The binder covers a mostly helical surface of the Trp repressor from Spirochaeta thermophila, where charged side chains lie among nonpolar ones and short loops join the helices. It is a minibinder of 73 residues that meets this surface with two helices of its own.

Target sequence: MGKNDVRNYYNELVEAIASVDDPEKLARFFDELFTPAERARFALRWELMVLLAHGYTQREVADRLGVSLCKVTRGAKILKNPSSVTWELLERMEEAHAKKNPAQ

Starting binder: NDENDPSPLGSIRRRYRHALRVYRRVMRKVASLLRQYEASGGDPRIGVLLEDAQDSAEMLRARAEAIAAEGRQ

A model of the two together, with the target as the first chain:
Amino acid sequence: MGKNDVRNYYNELVEAIASVDDPEKLARFFDELFTPAERARFALRWELMVLLAHGYTQREVADRLGVSLCKVTRGAKILKNPSSVTWELLERMEEAHAKKNPAQ
Amino acid sequence: NDENDPSPLGSIRRRYRHALRVYRRVMRKVASLLRQYEASGGDPRIGVLLEDAQDSAEMLRARAEAIAAEGRQ
């Protein structure tokens, strides 16, 4: 199975994820399909993006998460595009957190 | 009251306000680092931190403007 087949299956996985609108069902799917180590890497990547969006500098993020500055710089490059889908998703989740704490 | 408005405009306003709040916080960090840089006679280690903060501020400013542009459509 070649590299082209890997890309095709990646796109199919994305479509499968997009077809699920129940977060609990999606969480079970991730638990079944991915190892704990893989899920931890996904979570760390997301935390990196959250911290950048909250105004932590690249070096602050690298220090806080114990990751290379190169990895953080790649994340920051995504957010330097002010129209990125990643910005949209980060803000959607920030608003969801605010609904849990509406007094502020 | 836009804090409770579930509409797309309510979301845009909350996101914009939050983005500006983060931007202002980073700009205070920029101001502090600039004072330290000048007081040190231009210490390059502080200069690196200042550049990082300026990059973060510009990123946040650009996003705030993009949210504002969304609200004008």

All structures and binding effects here are predicted by computation; none has been measured in a laboratory. Every mutation is in the binder, and each variant is made from and compared with the template, the best design up to that point.

## Variant 1: D52E

Up, down or flat: how does D52E affect binding?

Prediction: Flat. Asp52, on the binder's second helix, lies against the target's Thr57 and Arg59 and forms a salt bridge with the arginine. Glutamate carries the same charge on a longer side chain and keeps these contacts, although binder Val48 loses its contact with Arg59. Either acid seems to suit the site, and the template keeps Asp52.

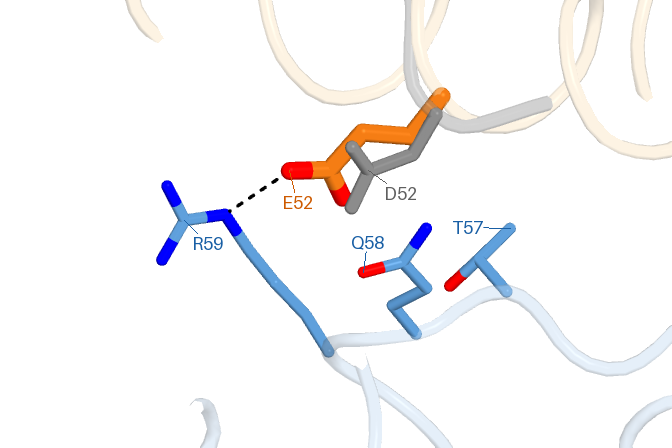
D52E beside target Thr57, Gln58 and Arg59, with the old side chain in gray, the new one in orange and the target's residues in blue. These views use one predicted model apiece and draw its polar contacts as dashes; only those that persist from model to model count as bonds in the text.

## Variant 2: M59F

Is M59F a help, a hindrance or neither for binding the target?

Prediction: Neither, really. Met59, on the second helix, rests on the target's nonpolar Leu79 and Trp87. Phenylalanine keeps both and also reaches Leu52 and Lys80. Binder Asp55 gains a hydrogen bond to target Gln58 and a salt bridge to Lys80, and binder Leu60 settles against Trp87, while binder Arg15 stops packing against target Glu91. The patch evidently has room for a ring, but the added contacts bring no clear gain, so Met59 stays.

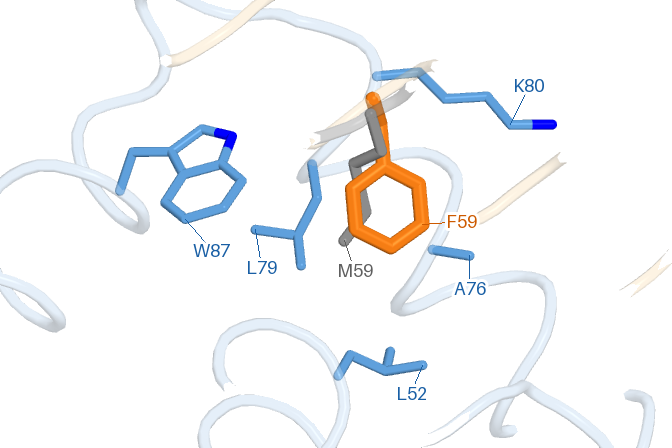
M59F with target Leu52, Leu79, Lys80 and Trp87.

## Variant 3: R63M

In which direction does affinity for the target move with R63M?

Prediction: Sharply downward. Arg63, on the second helix, hydrogen-bonds to the backbone of target Pro82, lies against Trp87 and forms a salt bridge with Glu91. With methionine there, the binder cannot be placed reliably on the target. Methionine is long and flexible but has neither the charge nor the hydrogen-bond donors, which suggests that nonpolar contact alone is not enough. The template is unchanged.

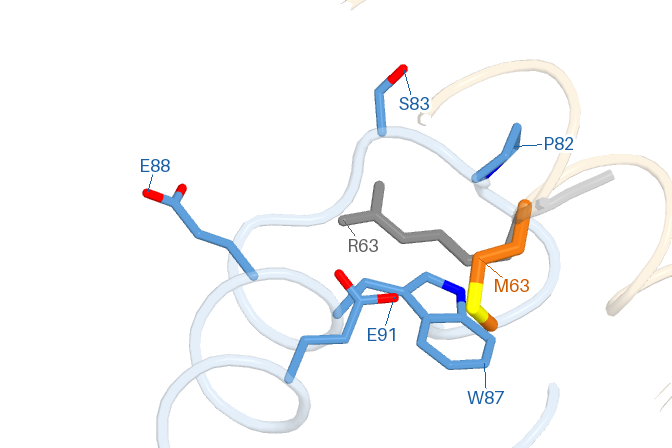
R63M laid onto the template's pose, near target Pro82, Trp87 and Glu91.

## Variant 4: M59E and R63Y

How would binding shift if the binder took on both M59E and R63Y?

Prediction: It would likely weaken greatly. No dependable bound structure emerges. Glutamate would bring a charge to the target's nonpolar Leu79 and Trp87, and tyrosine cannot reproduce the arginine's salt bridge with target Glu91. Either could do harm, and this pair alone cannot separate them. Neither is kept.

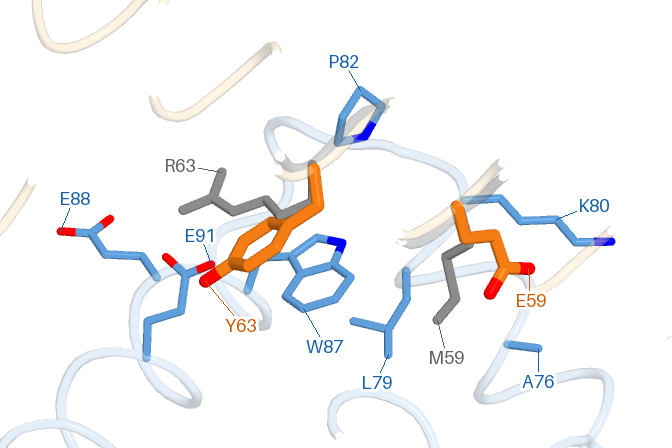
M59E and R63Y laid onto the template's pose, near target Leu79, Pro82, Trp87 and Glu91.

## Variant 5: R63E

Does binding go up, go down or stay flat with R63E?

Prediction: Down, by a lot. The model finds no convincing way to seat the binder. Reversing the charge would put an acid near target Glu91 and leave no side-chain donor for the backbone of Pro82, so attraction probably turns into repulsion. Arg63 stays.

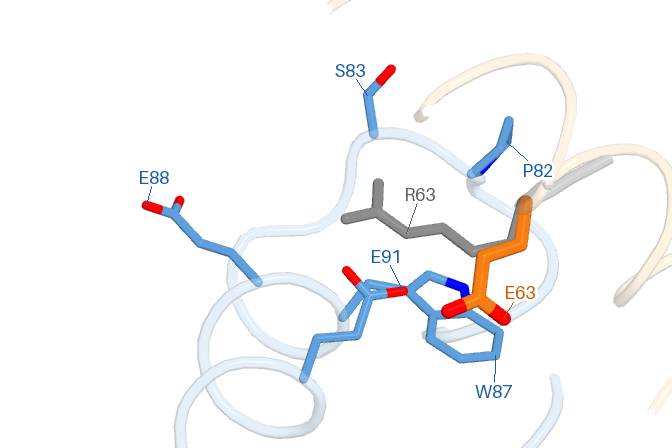
R63E laid onto the template's pose, near target Pro82, Trp87 and Glu91.

## Variant 6: R63H

What is the verdict on R63H: help, hindrance or neither?

Prediction: A major hindrance. Again the bound position is uncertain. Histidine can donate a hydrogen bond, but it is shorter than arginine and mostly uncharged at neutral pH, so it probably cannot link the target's Pro82 and Glu91. The mutation is dropped.

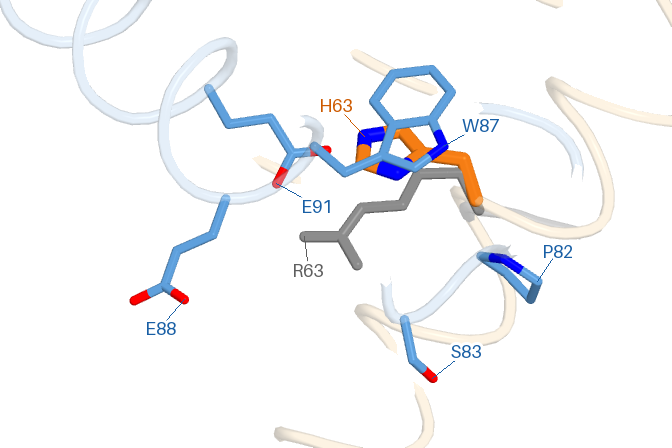
R63H laid onto the template's pose, near target Pro82, Trp87 and Glu91.

## Variant 7: R61K

Which way does affinity move with R61K?

Prediction: Nowhere; it stays about where it is. Position 61 is on the second helix, close in sequence to Arg63, yet neither arginine nor lysine there makes a lasting contact with the target. The swap also preserves the charge, so little effect is to be expected. The template keeps Arg61.

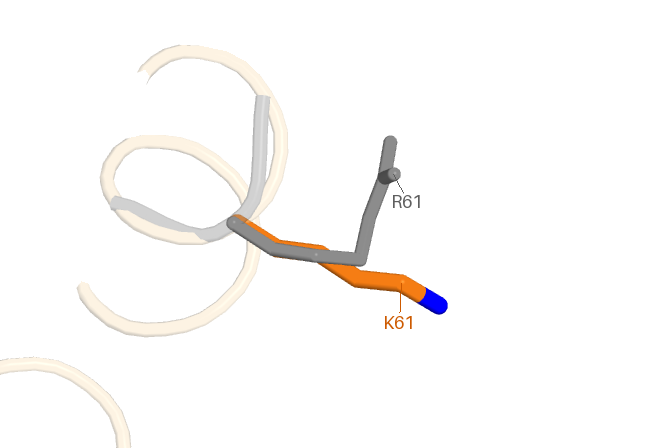
R61K, with no target residue close enough to be drawn.

## Variant 8: R63Y

What would happen to binding if the binder took on R63Y alone?

Prediction: It would likely weaken greatly. The complex has no trustworthy arrangement. A tyrosine ring might in principle lie against target Trp87, but it offers Glu91 no positive charge. This mutation is enough to produce a loss like that of variant 4, which leaves the effect of M59E unknown. Arg63 stays.

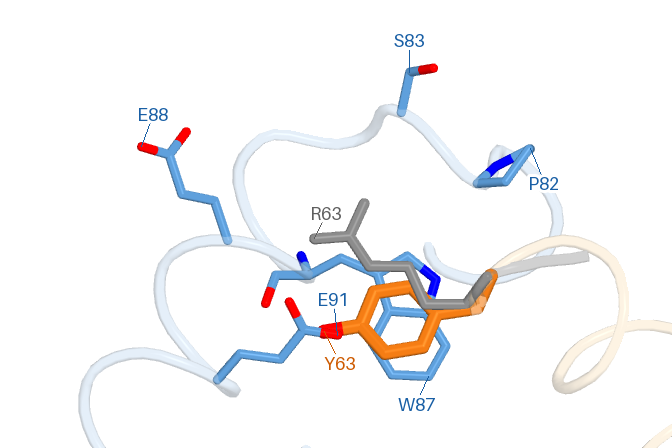
R63Y laid onto the template's pose, near target Pro82, Trp87 and Glu91.

## Variant 9: S11R and R25E

Up, down or flat: how do S11R and R25E together affect binding?

Prediction: Up. Both positions are on the binder's first helix. Ser11 makes a hydrogen bond to target Glu95, whereas arginine lies along that residue and forms a salt bridge with it. Arg25 hydrogen-bonds to the backbone of target His54, whereas glutamate has no lasting contact. Binder Arg14 also loses its salt bridge to Glu95, and binder Arg15 its packing against target Glu91.

The fuller contact at position 11 is a plausible source of the gain, but the two mutations arrive together and neither can be given the credit. Both enter the template.

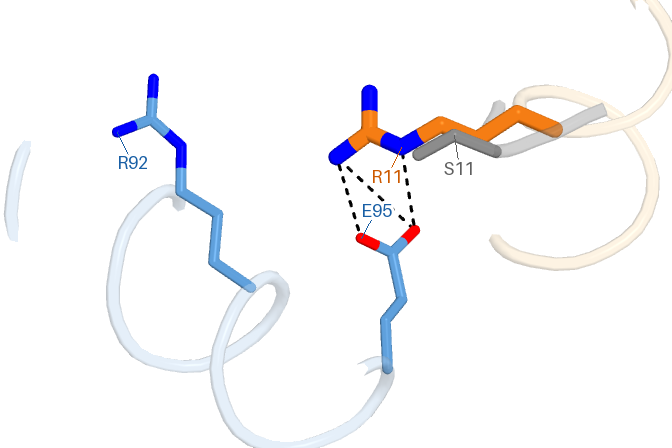
S11R with target Arg92 and Glu95.

## Variant 10: L60W

Does L60W help binding, hinder it or do neither?

Prediction: It hinders it severely. Leu60, on the second helix, only grazes the target's Ala53, Gly55 and Trp87. That might look like a gap worth filling, but with tryptophan the binder has no reliable placement. The large, rigid rings probably need more room than the site offers. Leu60 stays.

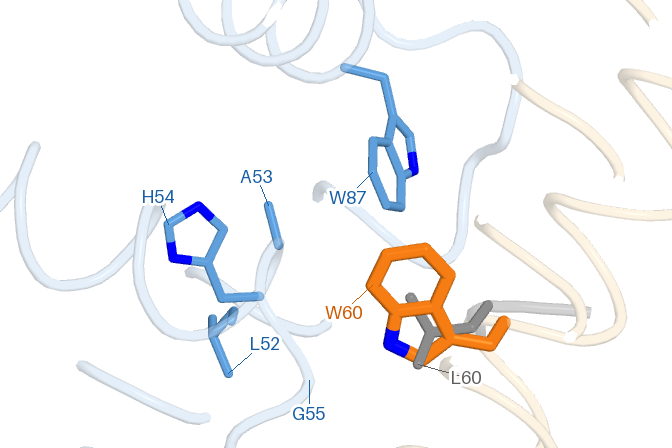
L60W with target Ala53, Gly55 and Trp87.

## Variant 11: R15N

In which direction does R15N move affinity?

Prediction: Steeply downward. Arg15, on the first helix, forms a salt bridge with target Glu91. The short, neutral asparagine only brushes Glu91 and Glu95, and farther away binder Asp52 loses a hydrogen bond to the backbone of target Arg59. This acidic stretch of the target appears to need a positive charge with enough reach. Arg15 is retained.

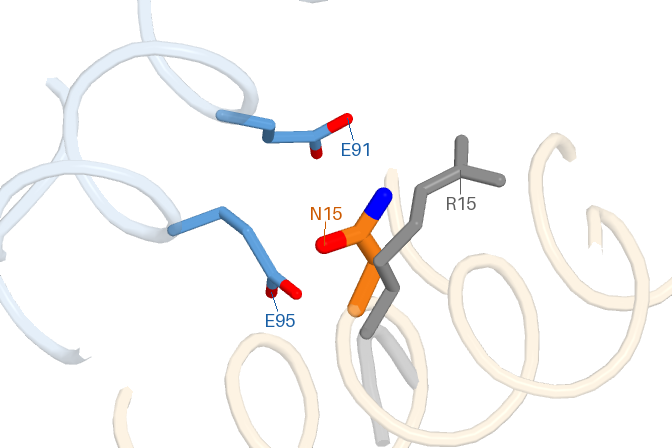
R15N with target Glu91 and Glu95.

## Variant 12: M59K and R63I

How would binding shift with M59K and R63I together?

Prediction: It would probably become far weaker. No credible binding mode is found. Lysine would put a charge on the target's nonpolar patch, near its Lys80, and isoleucine can make neither of Arg63's polar interactions. The earlier replacements of Arg63 suggest that its loss could account for the result, so M59K cannot be judged separately. The template takes neither.

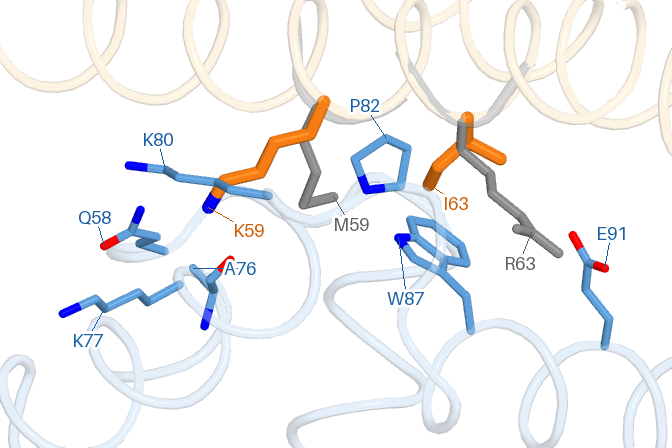
M59K and R63I laid onto the template's pose, near target Lys80, Pro82, Trp87 and Glu91.

## Variant 13: R11Y

Is binding up, down or flat with R11Y?

Prediction: Up. Tyrosine gives up the arginine's salt bridge with target Glu95 but still lies against that residue. Meanwhile binder Arg14 regains its salt bridge to Glu95, and binder Arg15 packs against target Glu91 again. A likely reading is that a broad, neutral side chain covers Glu95 without competing with Arg14 for its charge. Tyr11 joins the template.

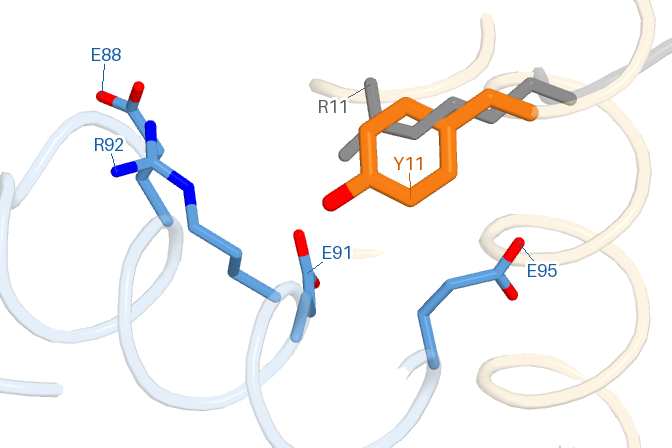
R11Y with target Glu88, Glu91, Arg92 and Glu95.

## Variant 14: R63E

On the present template, is R63E a help, a hindrance or neither?

Prediction: A major hindrance. As in variant 5, the binder's position cannot be established. The changes on the first helix do not compensate for it, presumably because the new acid still faces target Glu91 in place of a salt bridge. Arg63 stays.

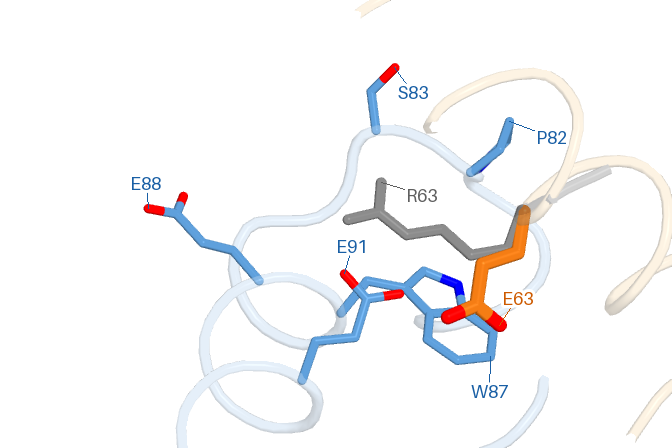
R63E laid onto the template's pose, near target Pro82, Trp87 and Glu91.

## Variant 15: Y11S

Which way does affinity go with Y11S?

Prediction: Downward. Restoring the original serine, with binder Glu25 still in place, reduces tyrosine's packing against target Glu95 to a glancing contact. This isolates the advantage of tyrosine over serine and supports the idea that position 11 benefits from a side chain large enough to cover Glu95. The template keeps Tyr11.

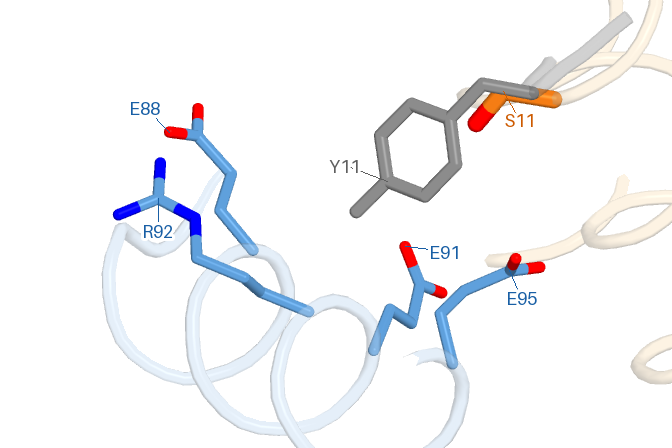
Y11S with target Glu88, Glu91, Arg92 and Glu95.

## Variant 16: R45E

How would binding change if the binder took on R45E?

Prediction: It would probably strengthen. Neither arginine nor glutamate at this position on the second helix holds a contact with the target. The difference appears two turns along, where binder Asp52 gains hydrogen bonds to target Thr57 and the backbone of Gln58, and also packs against Gln58. A more negative helix may sit better near target Arg59, but the contacts do not show how the effect arises. Glu45 is carried forward.

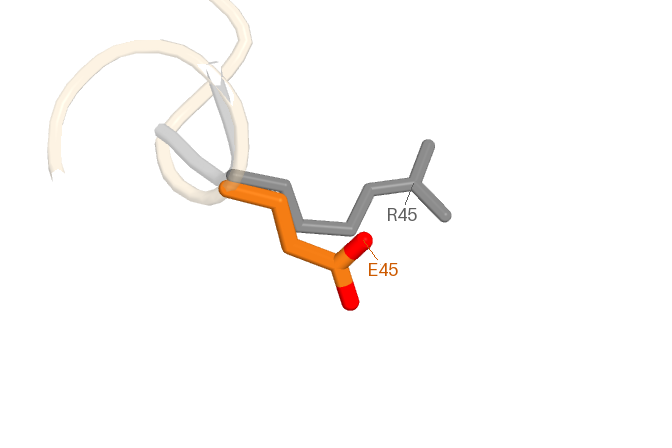
R45E, with no target residue close enough to be drawn.

## Variant 17: S56T and L60D

Up, down or flat: what do S56T and L60D together do to binding?

Prediction: Down, and far down. In the template, binder Ser56 lightly touches the target's loop at Gly55 and Tyr56, and Leu60 skims Ala53, Gly55 and Trp87. The variant yields no dependable complex. Threonine's extra methyl group may crowd the loop, or aspartate's charge may be poorly tolerated in largely nonpolar surroundings. The two cannot be told apart, and both are dropped.

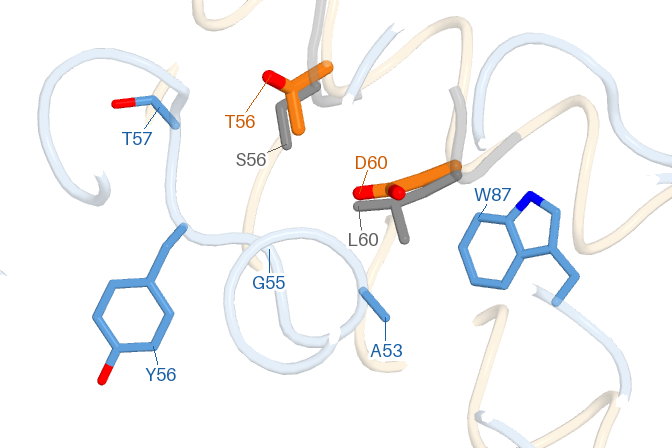
S56T and L60D laid onto the template's pose, near target Ala53, Gly55, Tyr56 and Trp87.

## Variant 18: R15K

What is the verdict on R15K: help, hindrance or neither?

Prediction: Neither, really. Lysine still lies against target Glu91, but its salt bridge goes to Glu88 instead. Binder Tyr11 gains hydrogen bonds to Glu88 and the backbone of target Arg92, and binder Met59 reaches target Lys80, with no clear net benefit. Set beside R15N, this suggests that length and positive charge matter more than which glutamate is the partner. Arg15 stays.

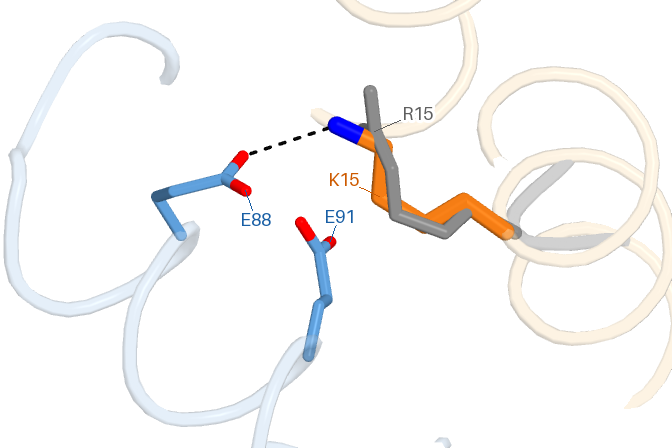
R15K with target Glu88 and Glu91.

## What this target wants

The best design overall is variant 16, which differs from the start by S11Y, R25E and R45E. It is predicted to bind far better than the starting binder, and its interface is modelled with confidence.

Final binder: NDENDPSPLGYIRRRYRHALRVYREVMRKVASLLRQYEASGGDPEIGVLLEDAQDSAEMLRARAEAIAAEGRQ

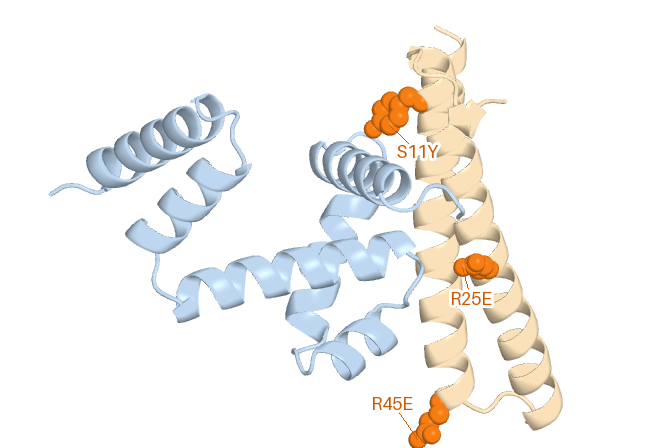
The whole final complex, with the target in pale blue, the binder in pale orange and the side chains that differ from the start as orange spheres.

The predictions favor long, positively charged side chains facing the target's glutamates. Binder Arg63 links the Pro82 backbone, Trp87 and Glu91, and no replacement tried is tolerated. Position 15 takes arginine or lysine, while Arg14 pairs with target Glu95. Beside them, position 11 does better with tyrosine than with arginine or serine.

On the second helix, they favor a nonpolar side chain at 59, methionine or phenylalanine, against target Leu79 and Trp87, and an acid at 52 against target Arg59. Glutamate is preferred to arginine at 45 despite making no direct contact. Glu25 is carried along, with no benefit of its own established.

The remaining contacts are not tested by mutation. Binder His18 meets target Glu94, Val22 and Val26 rest on His54 and Gly55, Lys29 pairs with Glu60, Val48 lies against Arg59, and Ala62 and Ala66 sit on Pro82.

The predictions argue against replacing Arg63, putting a short, neutral side chain at 15, shrinking Tyr11 to serine, enlarging Leu60 to tryptophan, or combining S56T with L60D. They also show that extra contacts do not always mean stronger expected binding.